Reading a nanobody interface on a Lichtheimia lectin domain

The starting design is a 126-residue nanobody, modelled against a ricin B lectin domain-containing protein from Lichtheimia. Nothing here has been made or tested: structures and binding effects alike are computed.

Target: MKHQAFPTGWFYIQANTHPQHVLTVVDKSWQPGARIELRPAAGEKKHQQWTYNDGFLVNRLSGCVMSVKQAKTNQTLVQGRRLPKDQADTQRWQYGPDNKITLQVHPSCSLNTQQVPRLVVDDEDQEQGGGWSCIEEFVEQTERLSL

Starting nanobody: QVQLVESGGGLVQAGGSLRLSCAVSGRTDFIFFFGWFRQAPGKEREFVATISSFGDDTLYADSVKGRFTISRDTAKNMVFLQMNSLKIEDTALYYCAVALGGADPSEIRTAGYDYWGQGTQVTVSS

Structure prediction before any mutation:
């Protein structure tokens, strides 16, 4: 069994099917309820950076956490206010050896790698393949390429 | 559920220095930002500085940049404001505040900060 965990510190969450596209709080929003979608990695990066704390994926810009409204198929990602752990079933994630990001309490609920990621439930096969990668040093190489 | 106690205020001559402290207790595991704000008589409360709980991400009001430094002791849930080169216009009641997330930490209005201290007075004389 392969052991895998989110890194410590700040990182990007890249879709393996869309290189250089990372989970991003749309419009650099500070607000709970703002959407999280795949976007190209950009120069201003805090809204695209996350840290893992006690099951929560915390956004570097807003301090909100990655959430879904319900643990159901086809739910999209939003950022939300961090809830107490015993009320946070839709906000606590894990990263597995198959590169899937799943809800801790509902491990059959995983994120797909679509442009607007959605939960998929009881997915026996990787319909898009690849899953997710956590990238710690993503931007420094891009910024050094002055045009 | 979070309690904040400021200390270190007082009377100081212009050009002098003070260090403010804020002890944070209670349920501190959800805190995302620590901030200092100030309010002079007859004025609205204004942002001074903020620091993230996870790293050295800091932001300063333009009026204090280069003179004030926010810092924290992560082990003790303490946050500090080192104030150098103090000016008469820095005279104010200084508040420590914490946010759990979900608002711009530089907002002039205080909507994004969830818990506040009672304040400590800083008076700068000529």
């Amino acid at each position: 069994m392969k052991h895998q965990a989110f890194p410590t510190g700040w990182f990007y969450i890249q879709a393996n099917t869309h290189p250089q596209h990372v989970l991003t709080v749309v419009d650099k929003s500070w607000q709970p309820g703002a959407r999280i979608e795949l976007r190209p990695a950009a120069g201003e990066k805090k809204h695209q950076q996350w840290t893992y704390n006690d099951g929560f994926l915390v956004n570097r810009l807003s301090g909100c956490v990655m959430s879904v409204k319900q643990a159901k198929t086809n739910q999209t990602l939003v950022q939300g206010r961090r809830l107490p752990k015993d009320q946070a079933d839709t906000q606590r994630w894990q990263y597995g050896p198959d590169n899937k990001i799943t809800l801790q309490v509902h491990p059959s609920c995983s994120l797909n790698t679509q442009q607007v990621p959605r939960l998929v439930v009881d997915d026996e096969d990787q319909e898009q393949g690849g899953g997710w990668s956590c990238i710690e040093e993503f931007v420094e190489q891009t910024e050094r390429l002055s045009l | 559920q979070v309690q904040l106690v400021e200390s270190g205020g007082g009377l100081v001559q212009a050009g002098g220095s003070l260090r403010l402290s804020c002890a944070v207790s209670g349920r501190t595991d959800f805190i995302f930002f620590f901030g200092w704000f100030r309010q002079a008589p007859g004025k609205e409360r204004e942002f001074v500085a903020t620091i993230s709980s996870f790293g050295d991400d800091t932001l300063y009001a333009d009026s204090v940049k280069g003179r004030f430094t926010i810092s924290r002791d992560t082990a003790k849930n303490m946050v500090f404001l080192q104030m150098n080169s103090l000016k008469i216009e820095d005279t104010a009641l200084y508040y420590c505040a914490v946010a759990l997330g979900g608002a711009d930490p530089s907002e002039i209005r205080t909507a994004g900060y969830d818990y506040w201290g009672q304040g400590t007075q800083v008076t700068v004389s000529s």

Numbering runs sequentially along each chain, without an antibody scheme. The nanobody sits mostly on target loops. In CDR1, its Phe32 lies against the target's Trp10 and the stretch from Arg60 to Gly63. In CDR2, Phe54 covers target Trp10, Thr51 and Asn53, while Asp57 forms a salt bridge with target Arg60. CDR3 reaches the target's Trp30, Ser62 and Arg81.

Each candidate carries one nanobody mutation and is compared with the parent, the best design so far.

1. Would p.Leu100Glu bind the target better or worse than the parent? Prediction: far better. Leu100, in CDR3, only grazes the target's Gly63, whereas glutamate forms a salt bridge with target Arg81. An underused hydrophobic side chain becomes a charge partner, which probably explains the gain. This candidate becomes the parent.

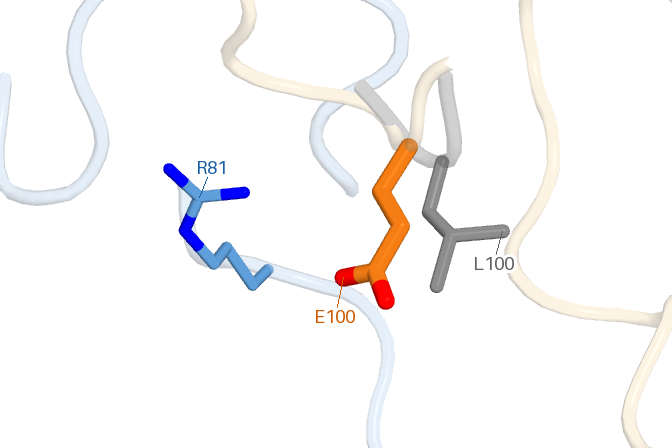
p.Leu100Glu beside target Arg81, with the old side chain in gray, the new one in orange and target residues in blue. Only one of the repeated predictions is pictured each time, with dashes for its possible hydrogen bonds; the text counts only contacts that most of the models share.

2. Is p.Pro105Leu expected to be a tighter or a looser binder? Prediction: much looser. Pro105, in CDR3, rests against the target's Trp30; with leucine, the nanobody has no reliable modelled position. Proline both restrains a backbone and fits well against aromatic rings, and either role may matter.

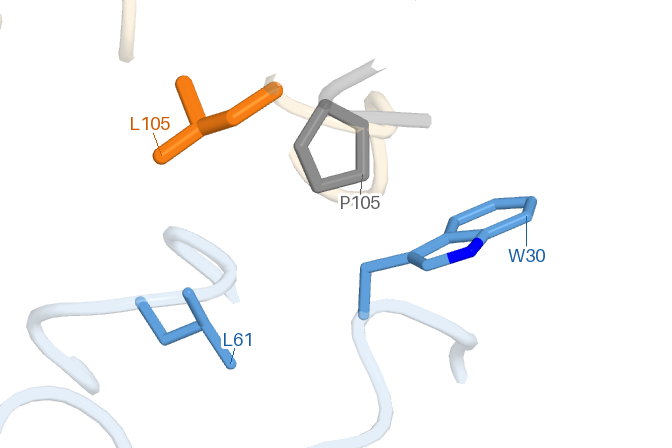
p.Pro105Leu overlaid on the parent's pose, with target Trp30 and Leu61.

3. Is p.Asp104Tyr predicted to strengthen or weaken binding? Prediction: neither; it stays about the same. Asp104, in CDR3, lies against target Trp30, which tyrosine only skims. New contacts elsewhere may compensate: nanobody Arg27 and Phe32 meet target Pro84 and Leu61, respectively, and nanobody Gly102 makes a backbone hydrogen bond to target Arg81. The parent keeps aspartate.

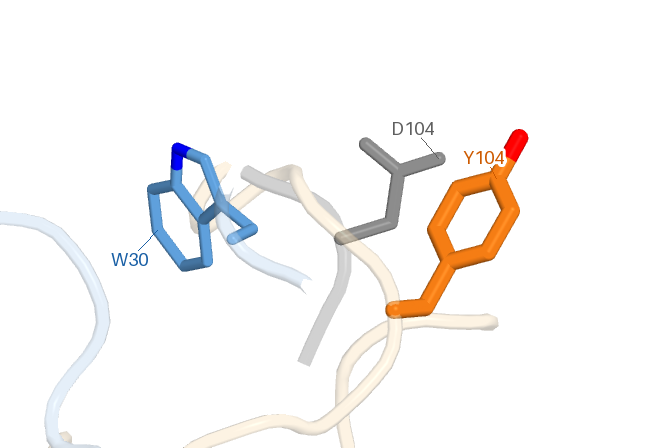
p.Asp104Tyr with target Trp30.

4. Would p.Gly101Asn bind better or worse? Prediction: far worse. The backbone of Gly101, in CDR3, hydrogen-bonds to target Arg81. Asparagine gives this up and leans on target Gly63, while the nanobody's Phe32 shifts from target Arg60 to Leu61. The loop may need glycine's flexibility to place its backbone.

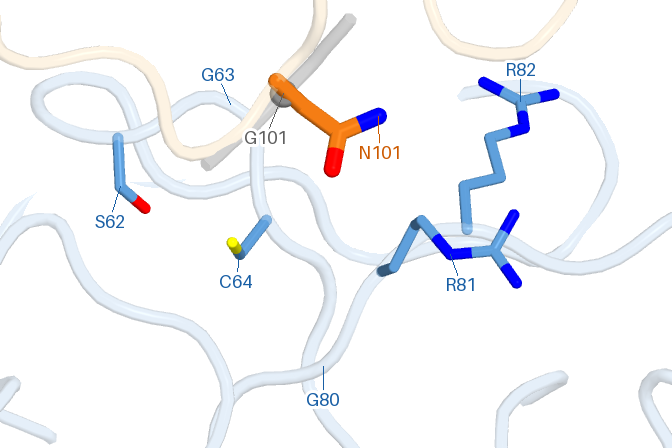
p.Gly101Asn with nearby target residues, including Gly63 and Arg81.

5. Should p.Ser52Lys make a tighter or a looser binder? Prediction: tighter. Ser52, in CDR2, has no lasting contact with the target, but the longer lysine hydrogen-bonds to the backbone of target Arg60. That bond apparently outweighs the cost of bringing a positive charge near target Lys46. The mutation joins p.Leu100Glu in the parent.

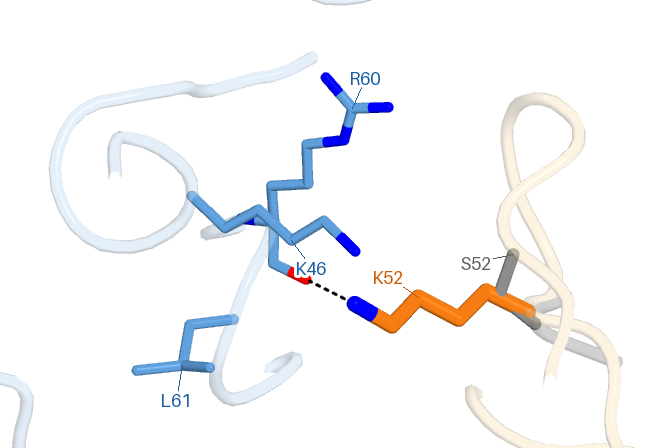
p.Ser52Lys with target Lys46, Arg60 and Leu61.

6. Does p.Asp29Glu strengthen or weaken predicted binding? Prediction: it weakens it. At this CDR1 position, both aspartate and glutamate just brush target Arg82. The charge is unchanged, and the contacts do not explain the loss.

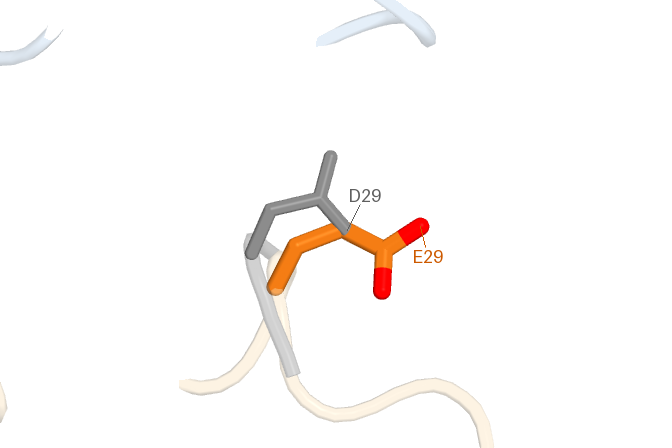
p.Asp29Glu, with no target residue near enough to draw.

7. Would p.Asp57Gln bind better or worse than the parent? Prediction: far worse. Neutral glutamine cannot keep this CDR2 position's salt bridge with target Arg60, and it settles against target Lys46. The nanobody's Phe32 also leaves Arg60. Its Lys52 is no longer close to Lys46, but any relief from repulsion seems too small to replace the bridge.

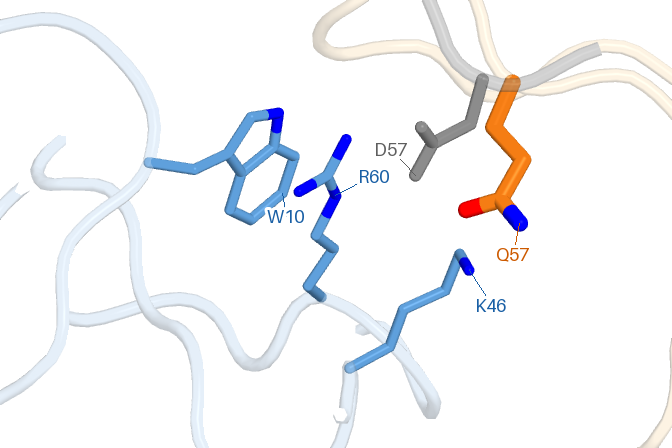
p.Asp57Gln with target Trp10, Lys46 and Arg60.

8. Is p.Asp57Tyr expected to bind more tightly or more loosely? Prediction: much more loosely. Tyrosine also removes the charge that pairs with target Arg60, and this candidate cannot be placed with confidence. Together, the two replacements suggest that this basic patch needs an acidic partner.

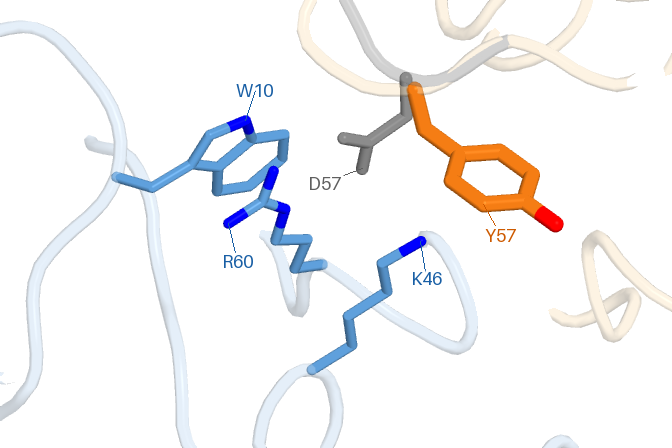
p.Asp57Tyr overlaid on the parent's pose, with target Trp10, Lys46 and Arg60.

9. Is p.Pro105Ile predicted to strengthen or weaken binding? Prediction: it weakens it greatly. As with leucine, replacing the proline next to target Trp30 leaves no dependable binding arrangement. Both substitutes are hydrophobic, so proline's shape or rigidity is probably what counts.

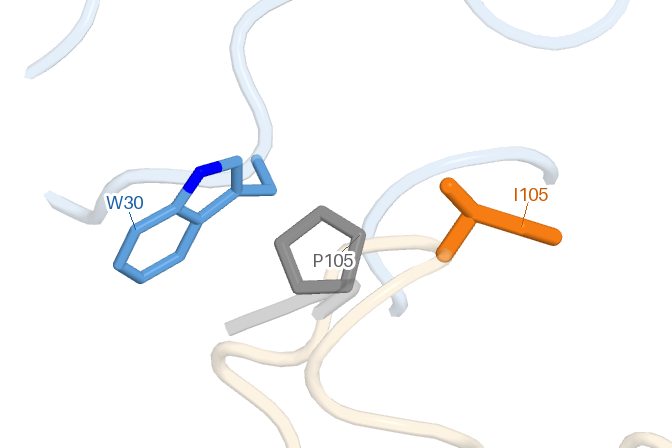
p.Pro105Ile overlaid on the parent's pose, with target Trp30.

10. Would p.Gly102Asn bind better or worse? Prediction: far worse. Gly102, in CDR3, shares a backbone-to-backbone hydrogen bond with target Ser62; with asparagine, the model finds no convincing placement. Such a close approach may leave little room for a side chain.

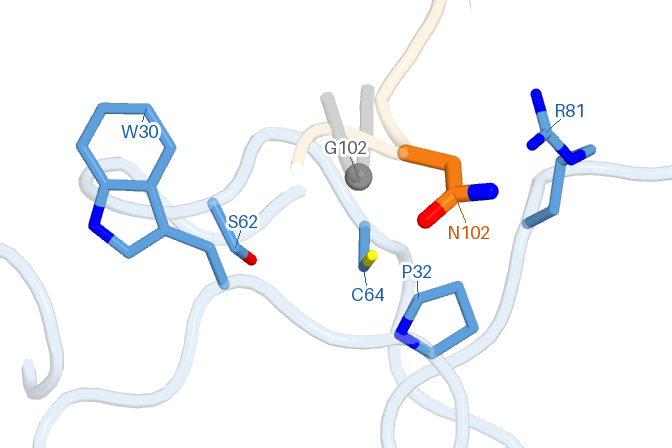
p.Gly102Asn among target Trp30, Pro32, Ser62, Cys64 and Arg81.

11. Should p.Asp29Gln make a tighter or a looser binder? Prediction: much looser. Glutamine, like aspartate, hardly meets target Arg82, but the nanobody's Glu100 loses its salt bridge with target Arg81. Both longer side chains fare poorly here, hinting that aspartate helps shape CDR1, though the route to that lost bridge is unclear.

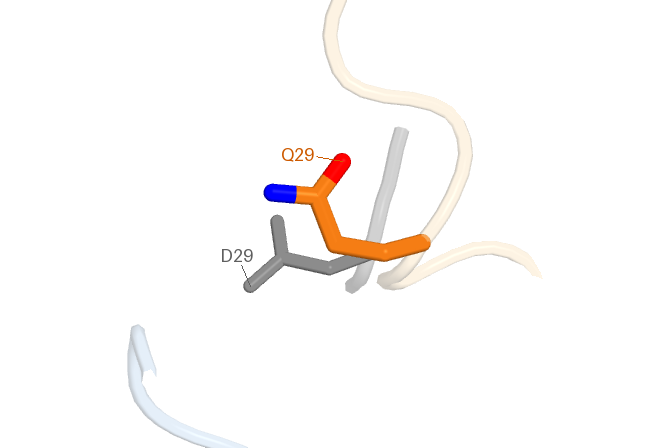
p.Asp29Gln, with no target residue within drawing range.

12. Does p.Phe54Trp strengthen or weaken predicted binding? Prediction: it weakens it sharply. In the parent, this CDR2 phenylalanine sits against target Trp10, Thr51, Asn53 and Val58. Tryptophan loses Trp10 while keeping the rest, suggesting that the larger ring fits this surface less well.

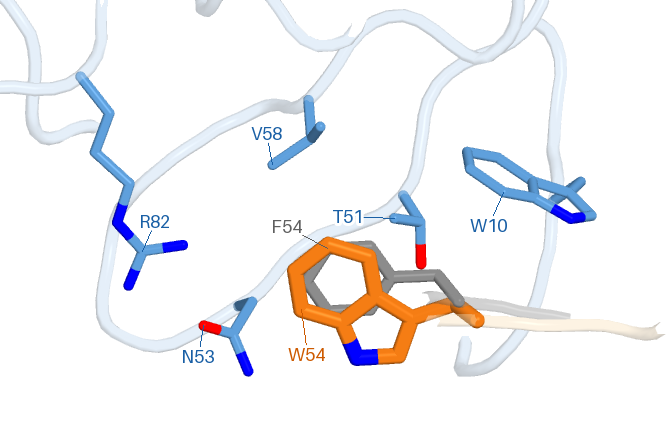
p.Phe54Trp with target Trp10, Thr51, Asn53, Val58 and Arg82.

13. Would p.Gly55Leu bind better or worse than the parent? Prediction: far worse. Gly55, in CDR2, lightly touches target Trp10, whereas leucine presses against both Trp10 and Gly9 of the target. Nanobody Arg27 gains target Pro84, but nanobody Phe32 loses target Arg60. The added bulk may nudge the binder out of position.

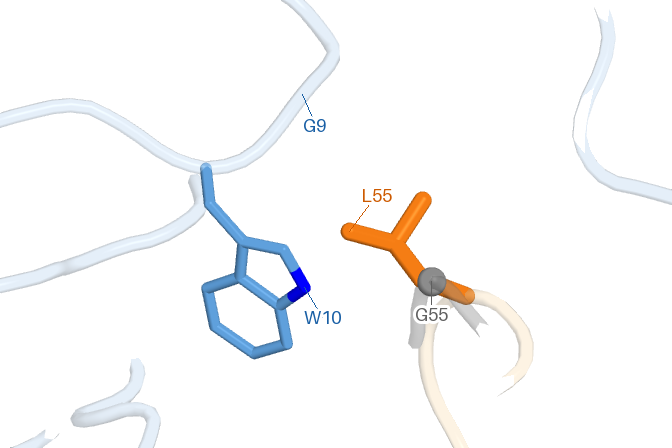
p.Gly55Leu with target Gly9 and Trp10.

14. Is p.Phe33Ile expected to be a tighter or a looser binder? Prediction: much looser. Phe33, in CDR1, makes only glancing contact with target Leu61, and isoleucine makes no persistent contact. Yet nanobody Phe32 loses target Val58 and Arg60, and nanobody Lys52 loses its hydrogen bond to the Arg60 backbone. The ring probably supports its neighbors.

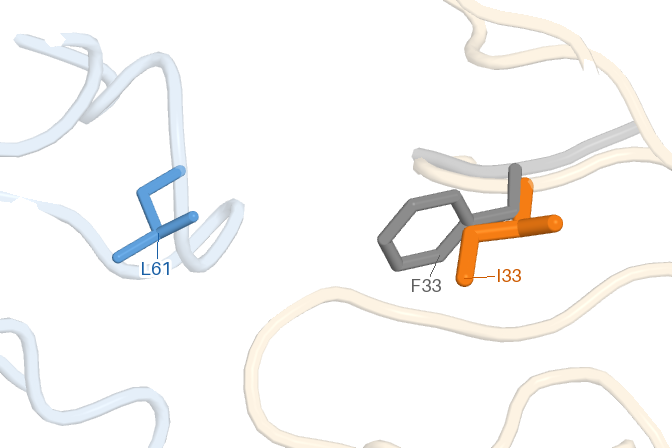
p.Phe33Ile with target Leu61.

15. Is p.Gly55Pro predicted to strengthen or weaken binding? Prediction: it weakens it greatly. Where glycine skims target Trp10, proline meets target Gly9, Trp10 and Thr51. Nanobody Lys52 also settles against target Trp10 and Arg60, but nanobody Phe54 loses Trp10. As with leucine, filling this space appears to cost a more useful contact.

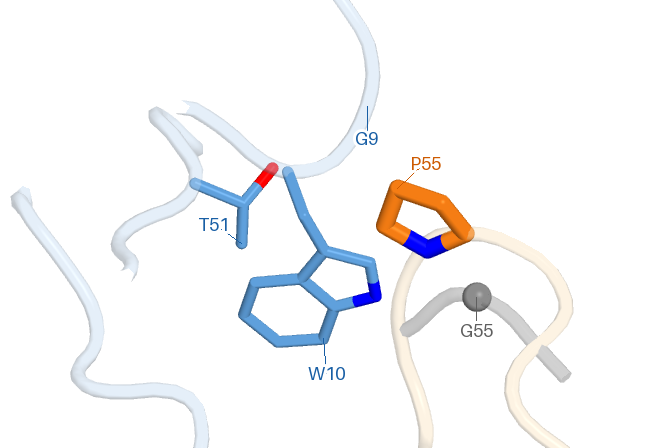
p.Gly55Pro with target Gly9, Trp10 and Thr51.

16. Would p.Thr58Ser bind better or worse? Prediction: better. Neither side chain at this CDR2 position holds a contact with the target. The gains appear in CDR1, where Arg27 meets target Pro84 and Asp29 makes a backbone hydrogen bond to target Arg82. The effect seems indirect, and the contacts do not show how removing a methyl group produces it. The mutation is kept.

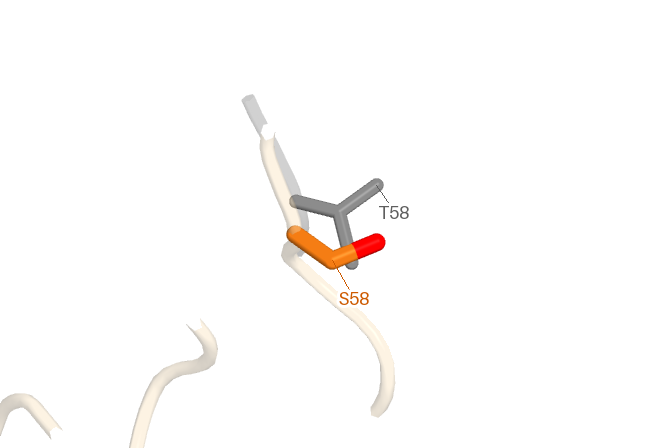
p.Thr58Ser, with no target residue close enough to show.

The best design overall combines p.Leu100Glu, p.Ser52Lys and p.Thr58Ser. It is predicted to bind far better than the starting nanobody, with a confidently modelled interface.

Final nanobody: QVQLVESGGGLVQAGGSLRLSCAVSGRTDFIFFFGWFRQAPGKEREFVATIKSFGDDSLYADSVKGRFTISRDTAKNMVFLQMNSLKIEDTALYYCAVAEGGADPSEIRTAGYDYWGQGTQVTVSS

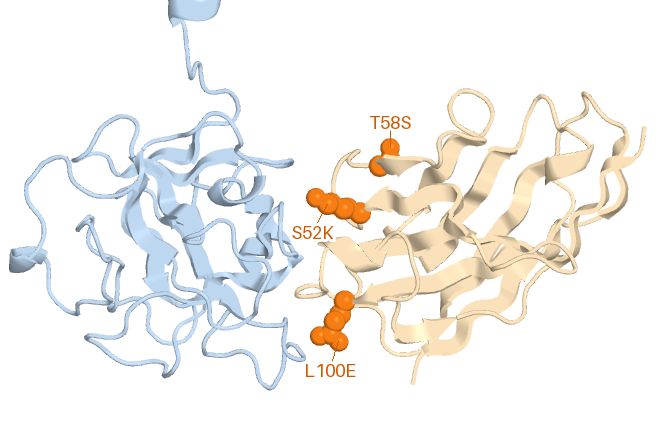
The final complex, with the target in pale blue, the nanobody in pale orange and side chains that differ from the start as orange spheres.

So what does this target want? The predictions favor acidic partners for its Arg60 and Arg81, supplied by nanobody Asp57 and Glu100. They favor lysine at nanobody position 52, reaching the target's Arg60 backbone, and serine over threonine at nanobody position 58.

Packing rests on nanobody Phe54 against target Trp10 and the nearby strand residues, Phe32 along the target's Val58 to Gly63 stretch, and Pro105 against target Trp30. Nanobody Phe33 and Asp29 seem worth keeping even though their side chains contribute little direct contact, while position 104 tolerates either aspartate or tyrosine.

The predictions argue against neutralizing the nanobody's Asp57, enlarging its Phe54, swapping its Pro105 for a branched side chain, or adding bulk at its Gly55, Gly101 and Gly102. On this surface, extra contact is a poor trade when it displaces an established interaction.